Biochemist: Which surface of the target does this antibody Fv cover? The target is a HicA family toxin from a type II toxin-antitoxin system.

Target sequence: MARFQAWLGNTGVEHTKHNNGFHVVLRLPDGRMIDCWPSTRKWQLRGQKISRSGKALHDLVRQSLRPWS

Starting Fv: VH: EVQLVESGGGLVQPGGSLRLSCAASGFTFSDDYMNWVRQAPGKGLEWVGEIKIKSESYTTHYAESVKGRFTISRDDSKNSLYLQMNSLKTEDTAVYYCARGDYFVLPSPDDGEYFGPWGQGTTVTVSS VL: DIVMTQTPLSLSVTPGQPASISCKSSQSLLYVNGRNYFNWVLQKPGQSPQRLIYEASNRASGVPDRFSGSGSGTDFTLKISRVEAEDVGVYYCMQAYDLYTFGQGTKLEIK

Structural biologist: Mainly the last helix and tail, from Lys55 to Ser69, plus Pro29 and a patch around Thr11. Every structure and binding effect discussed here is computed, not measured. Binder residues are marked VH or VL and numbered sequentially along each chain, not by an antibody scheme; unmarked residues are the target's.

Biochemist: Gain, loss or no change from arginine in place of VL Tyr31?

Structural biologist: A predicted loss. The tyrosine rests against Pro29 and Pro67. The mutant has no reliable pose, but rings suit proline surfaces, and a flexible, charged chain probably covers them poorly.

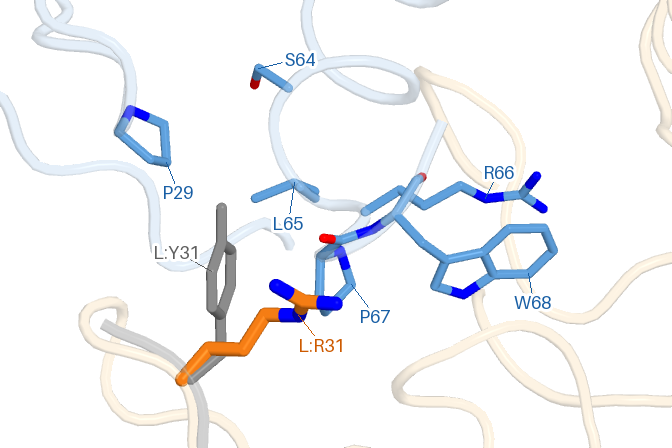
Arginine (orange) replaces VL Tyr31 (gray) near target Pro29 and Pro67 (blue), overlaid on the starting pose. Dashes in these pictures mark polar contacts in a single prediction; the discussion ignores those that don't recur across predictions.

Biochemist: Methionine in place of VH Leu106, with tyrosine in place of VL Arg35, would impair recognition. True?

Structural biologist: True, as predicted. The leucine touches Thr11, and the arginine hydrogen-bonds to the backbone of Asn10 and Thr11. Either substitution could disturb that patch, though the new contacts are uncertain.

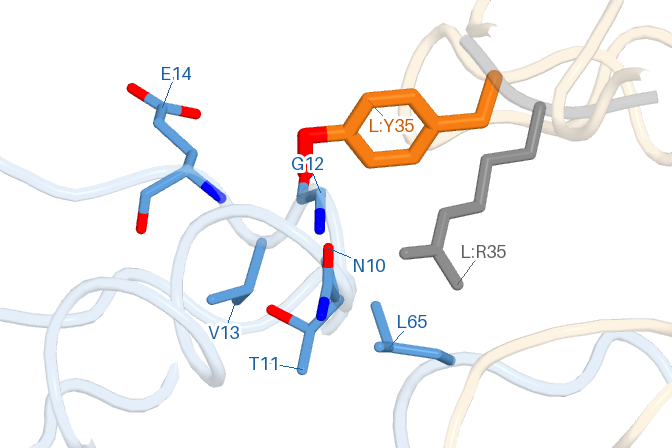
Tyrosine replaces VL Arg35 near Asn10, Thr11 and Gly12.

Biochemist: Could valine in place of VH Tyr33, with arginine in place of VH Ile53, weaken the interaction?

Structural biologist: Yes, weakening is expected. The tyrosine lies against Arg62 and Arg66, while the isoleucine grazes Lys55, Asp59 and Arg62. Without a dependable pose, I can only suspect the lost ring or the added positive charge.

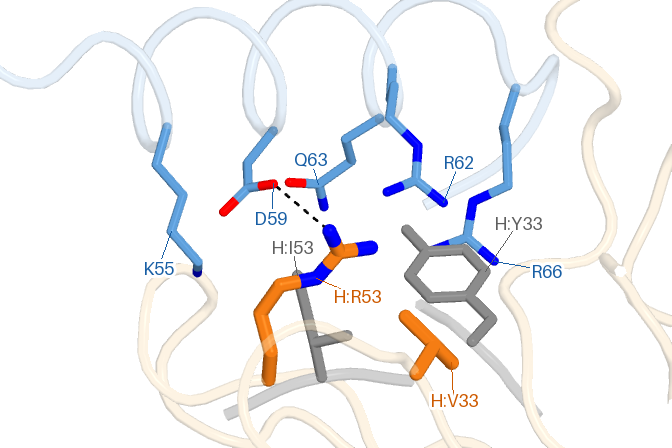
Valine replaces VH Tyr33 and arginine replaces VH Ile53 near Asp59, Arg62 and Arg66.

Biochemist: Gain, loss or no change from tyrosine in place of VH Asp31 and threonine in place of VL Arg35?

Structural biologist: A computed loss, with no clear placement. The aspartate forms a salt bridge with Lys55, and its backbone bonds to Arg62. Tyrosine cannot keep that bridge, and threonine may not reach the backbone of Asn10 and Thr11.

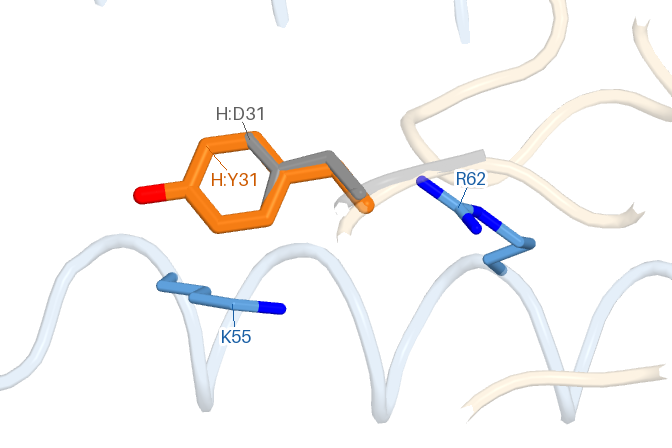
Tyrosine replaces VH Asp31 near Lys55 and Arg62, overlaid on the starting pose.

Biochemist: Glutamine in place of VH Glu50, with leucine in place of VL Tyr31, would impair recognition. True?

Structural biologist: True, by prediction. The glutamate pairs with Arg66 and touches Trp68. The mutant's contacts are unresolved, but it lacks both that charge and the ring beside the prolines; either could matter.

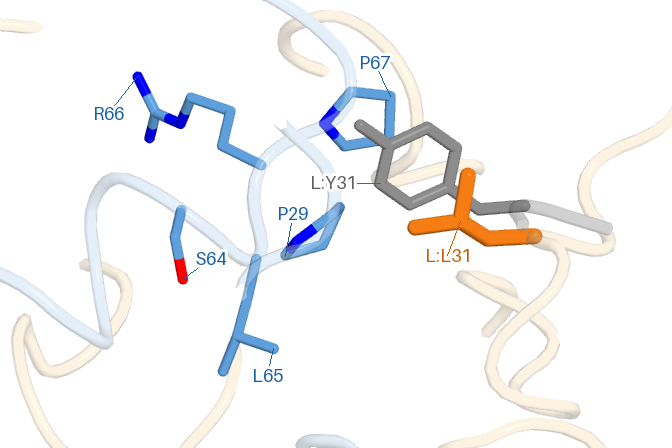
Leucine replaces VL Tyr31 near Pro29 and Pro67, overlaid on the starting pose.

Biochemist: Could glycine in place of VL Leu99 weaken the interaction?

Structural biologist: Unlikely; predicted binding stays similar. Leucine sits against Trp68 and glycine hardly reaches it, so that contact seems dispensable. The starting design remains our reference, the best so far.

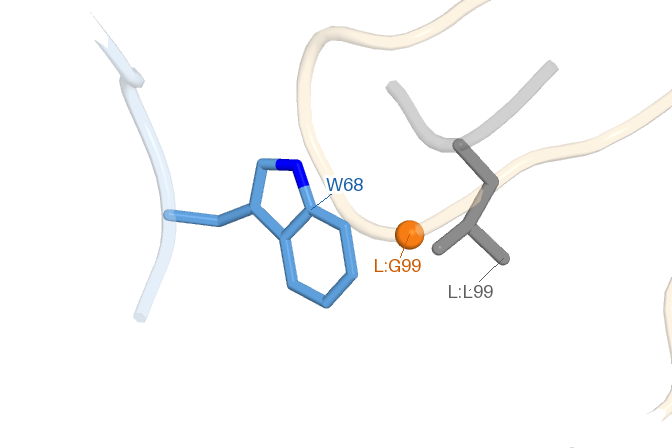
Glycine replaces VL Leu99 beside Trp68.

Biochemist: Gain, loss or no change from lysine in place of VH Glu56?

Structural biologist: A predicted loss. Glutamate touches and hydrogen-bonds to Gln63. Lysine's side chain cannot accept a hydrogen bond, which may matter, although no trustworthy pose confirms it.

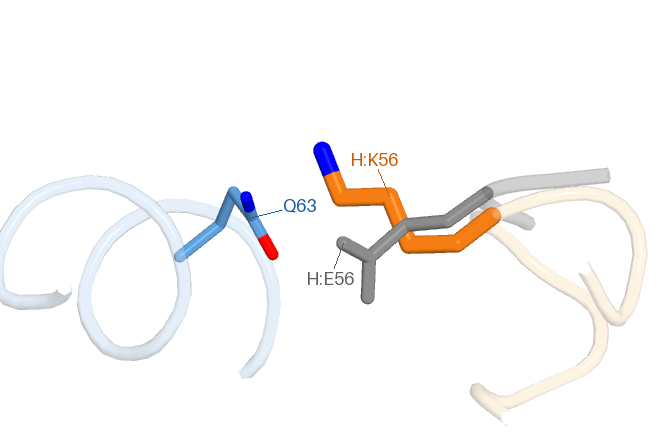
Lysine replaces VH Glu56 beside Gln63.

Biochemist: Glutamine in place of VH Lys52, with isoleucine in place of VL Asn33, would impair recognition. True?

Structural biologist: True, in the model. The lysine bonds to the backbone of Ser69 but sits near the similarly charged Arg66; the asparagine skims Leu65. Any relief of repulsion seems insufficient, and the mutant's arrangement is uncertain.

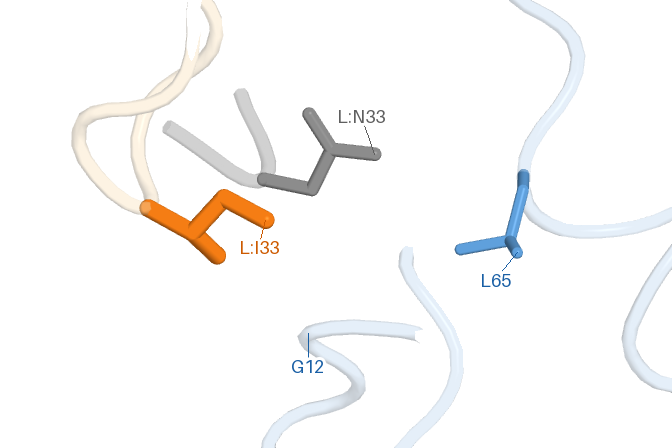
Isoleucine replaces VL Asn33 near Gly12 and Leu65, overlaid on the reference pose.

Biochemist: Could tryptophan in place of VH Phe104, with methionine in place of VL Leu99, weaken the interaction?

Structural biologist: Unlikely; the pair is predicted to strengthen it. Phenylalanine contacts Leu65, whereas tryptophan also reaches Thr11 and Arg62. Methionine keeps the Trp68 contact. Broader coverage may help, but the two effects are not separated. This mutant becomes the reference.

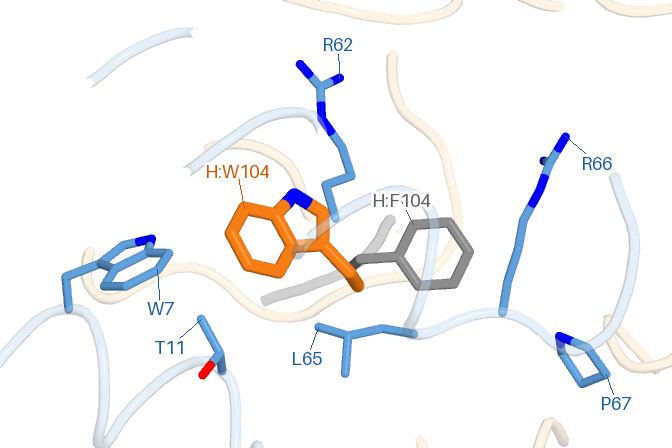
Tryptophan replaces VH Phe104 near Thr11, Arg62 and Leu65.

Biochemist: Gain, loss or no change from phenylalanine in place of VH Glu56?

Structural biologist: A predicted gain, and it carries forward. The glutamate's hydrogen bond goes, but the ring lies across both Asp59 and Gln63, a helical turn apart. VH Tyr33 gains a hydrogen bond to Gln63, and VH Ser55 settles against Asp59. This stretch apparently suits a flat, neutral partner.

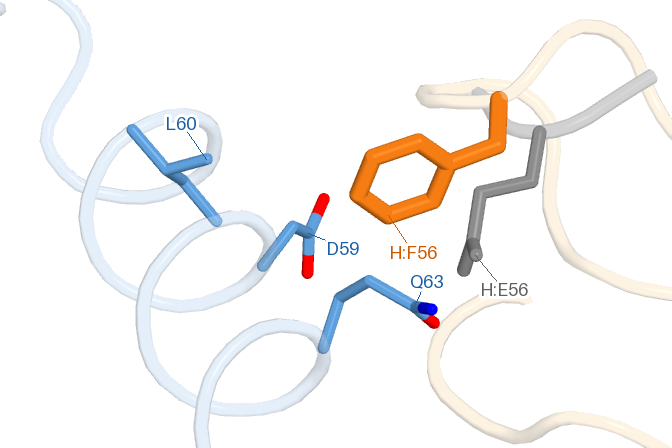
Phenylalanine replaces VH Glu56 near Asp59, Leu60 and Gln63.

Biochemist: Threonine in place of VH Ser55, with phenylalanine in place of VL Tyr37, would impair recognition. True?

Structural biologist: True, and the predicted loss is large. The serine hydrogen-bonds to Asp59; the tyrosine bonds to the backbone of Leu65 and contacts Leu65, Arg66 and Pro67. No credible pose emerges. Phenylalanine's missing hydroxyl or crowding by threonine's extra methyl could be responsible.

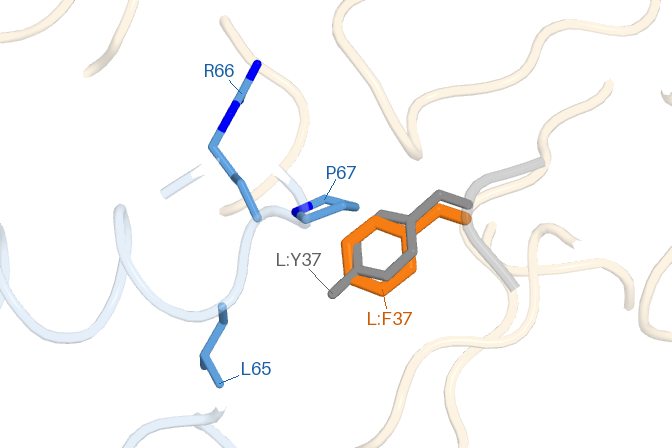
Phenylalanine replaces VL Tyr37 near Leu65, Arg66 and Pro67.

Biochemist: Could phenylalanine back in place of VH Trp104 weaken the interaction?

Structural biologist: Unlikely; computed binding stays similar. Tryptophan touches Leu65 and Arg66 in the current reference, while phenylalanine makes no lasting contact, so contacts don't explain the tie. It cautions against crediting tryptophan alone for the earlier gain. The reference keeps it.

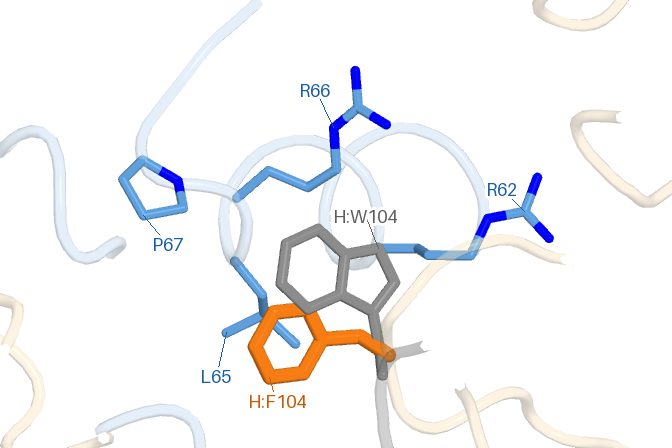
Phenylalanine replaces VH Trp104 near Arg62, Leu65 and Arg66.

Biochemist: Gain, loss or no change from leucine in place of VH Asp102 and tryptophan in place of VL Tyr31?

Structural biologist: A modelled gain, and both join the reference. The aspartate now only brushes Arg62, and leucine has no stable target contact. Tryptophan keeps both proline contacts and adds Leu65 and Arg66. Its larger ring is a plausible cause, though neither substitution is tested alone.

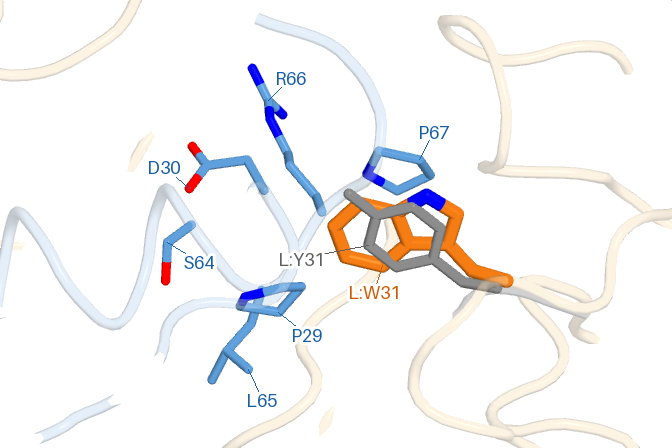
Tryptophan replaces VL Tyr31 near Pro29, Leu65, Arg66 and Pro67.

Biochemist: Glutamate in place of VL Asp98, with aspartate in place of VL Tyr100, would impair recognition. True?

Structural biologist: True, as computed. Glutamate meets Trp68 more fully than its predecessor, but the tyrosine's hydrogen bond to Arg66 and contact with Trp68 vanish. So do the VL Ala96 backbone bond to Trp68 and the VH Val105 contact with Leu65, while VH Asp31 nears the similarly charged Asp59. New contacts, VH Ser30 with Lys55 and VH Trp47 with Trp68, apparently cannot compensate.

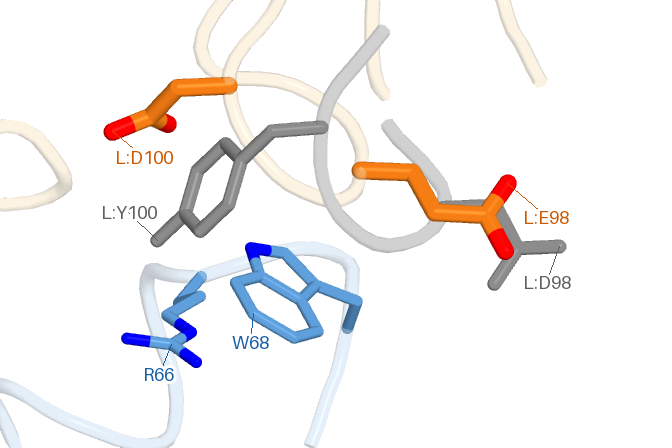
Glutamate replaces VL Asp98 and aspartate replaces VL Tyr100 near Arg66 and Trp68.

Biochemist: Could lysine in place of VH Phe56 weaken the interaction?

Structural biologist: Yes, a large weakening is predicted. Lysine might seem a natural partner for Asp59, yet the mutant cannot be placed reliably. The ring's cover over Asp59 and Gln63 seems more valuable than an opposite charge.

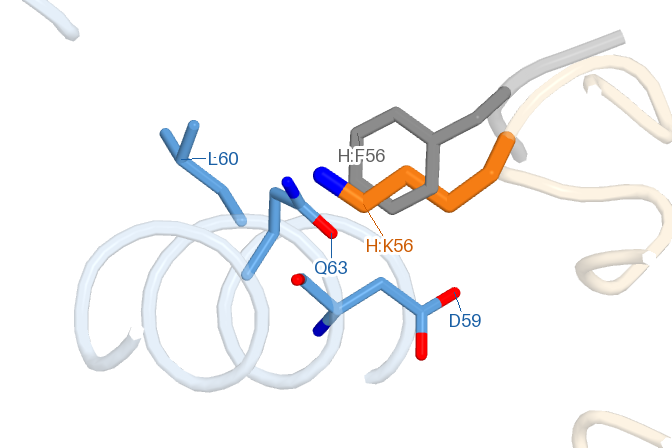
Lysine replaces VH Phe56 near Asp59 and Gln63, overlaid on the reference pose.

Biochemist: Gain, loss or no change from asparagine in place of VH Leu106 and leucine in place of VL Asp98?

Structural biologist: Essentially no predicted change, so neither is kept. Asparagine trades contacts with Thr11 and Leu65 for a glancing one with Asn10, perhaps offset by a new bond from VL Arg35 to the Gly12 backbone. Either residue at VL position 98 only grazes Trp68.

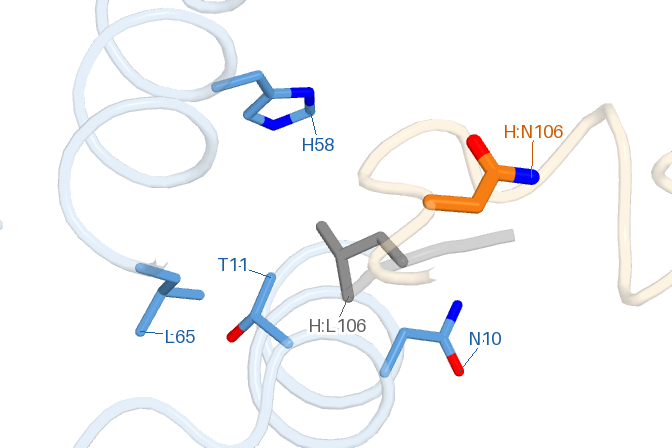
Asparagine replaces VH Leu106 near Asn10, Thr11 and Leu65.

Biochemist: Glutamine in place of VH Lys52, with aspartate in place of VH Phe56, would impair recognition. True?

Structural biologist: True, severely so in the prediction. The pose is uncertain, but aspartate removes the ring and may repel Asp59, while glutamine may forfeit the bond to Ser69.

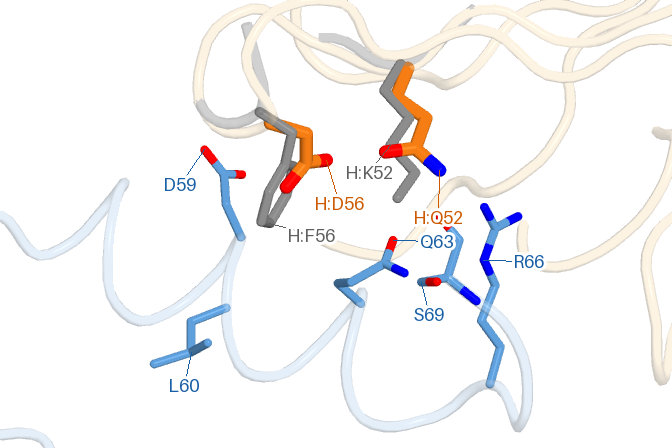
Glutamine replaces VH Lys52 and aspartate replaces VH Phe56 near Asp59, Gln63, Arg66 and Ser69, overlaid on the reference pose.

Biochemist: Could glutamine in place of VH Tyr33, with asparagine in place of VH Glu50, weaken the interaction?

Structural biologist: Yes, the expected loss is large. The tyrosine bonds to Gln63 and lies against Arg66; the glutamate pairs with Arg66 and touches Trp68. There is no convincing new pose, but Arg66 presumably loses two partners at once.

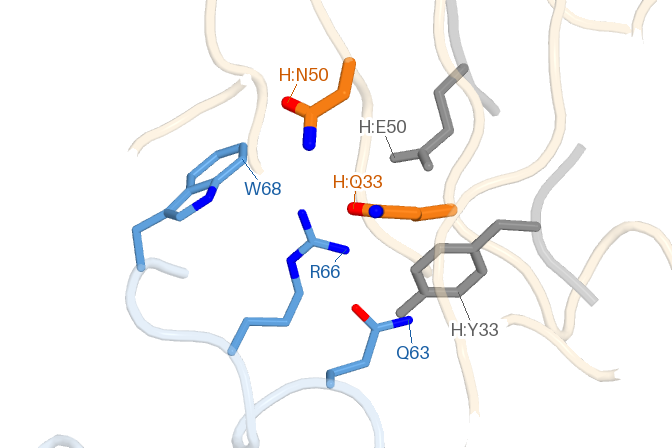
Glutamine replaces VH Tyr33 and asparagine replaces VH Glu50 near Gln63, Arg66 and Trp68.

Biochemist: Which design is best overall?

Structural biologist: The one carrying VH Phe56, VH Leu102, VH Trp104, VL Trp31 and VL Met99. Its predicted binding is far better than the starting design's, with moderate confidence in the interface.

Final Fv: VH: EVQLVESGGGLVQPGGSLRLSCAASGFTFSDDYMNWVRQAPGKGLEWVGEIKIKSFSYTTHYAESVKGRFTISRDDSKNSLYLQMNSLKTEDTAVYYCARGLYWVLPSPDDGEYFGPWGQGTTVTVSS VL: DIVMTQTPLSLSVTPGQPASISCKSSQSLLWVNGRNYFNWVLQKPGQSPQRLIYEASNRASGVPDRFSGSGSGTDFTLKISRVEAEDVGVYYCMQAYDMYTFGQGTKLEIK

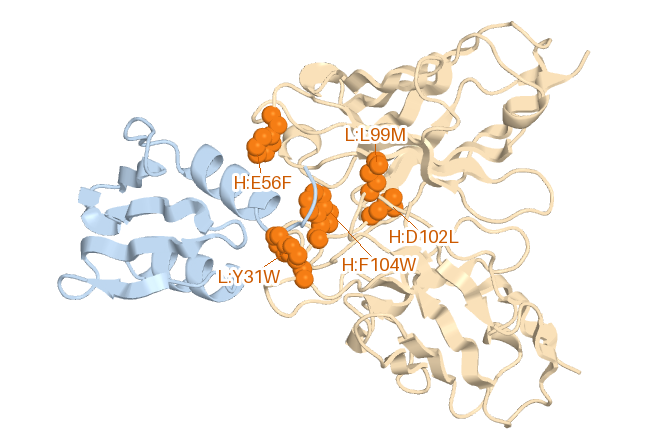
The final complex shows the target in pale blue, the binder in pale orange and the substituted side chains as orange spheres.

Biochemist: So what does this target want from a binder?

Structural biologist: Along the helix, the predictions favor a neutral ring at VH position 56 over Asp59 and Gln63. They retain hydrogen-bonding hydroxyls at VH Tyr33 and VH Ser55, and acids at VH Asp31 and VH Asp32 facing Lys55 and Arg62.

Along the tail, they favor a broad aromatic at VL position 31 against Pro29 and Pro67, with VL Tyr37 bonding to the Leu65 backbone. VH Glu50 and VL Tyr100 supply an acid and a hydroxyl-bearing ring for Arg66 and Trp68. Much of this rests on paired substitutions or modelled contacts alone.

VH positions 104 and 106 and VL positions 98 and 99 appear more tolerant. The predictions argue against charged residues at VH position 56, nonaromatic ones at VL position 31, stripping Arg66 of its partners, and assuming that conservative substitutions at hydrogen-bonding positions are harmless.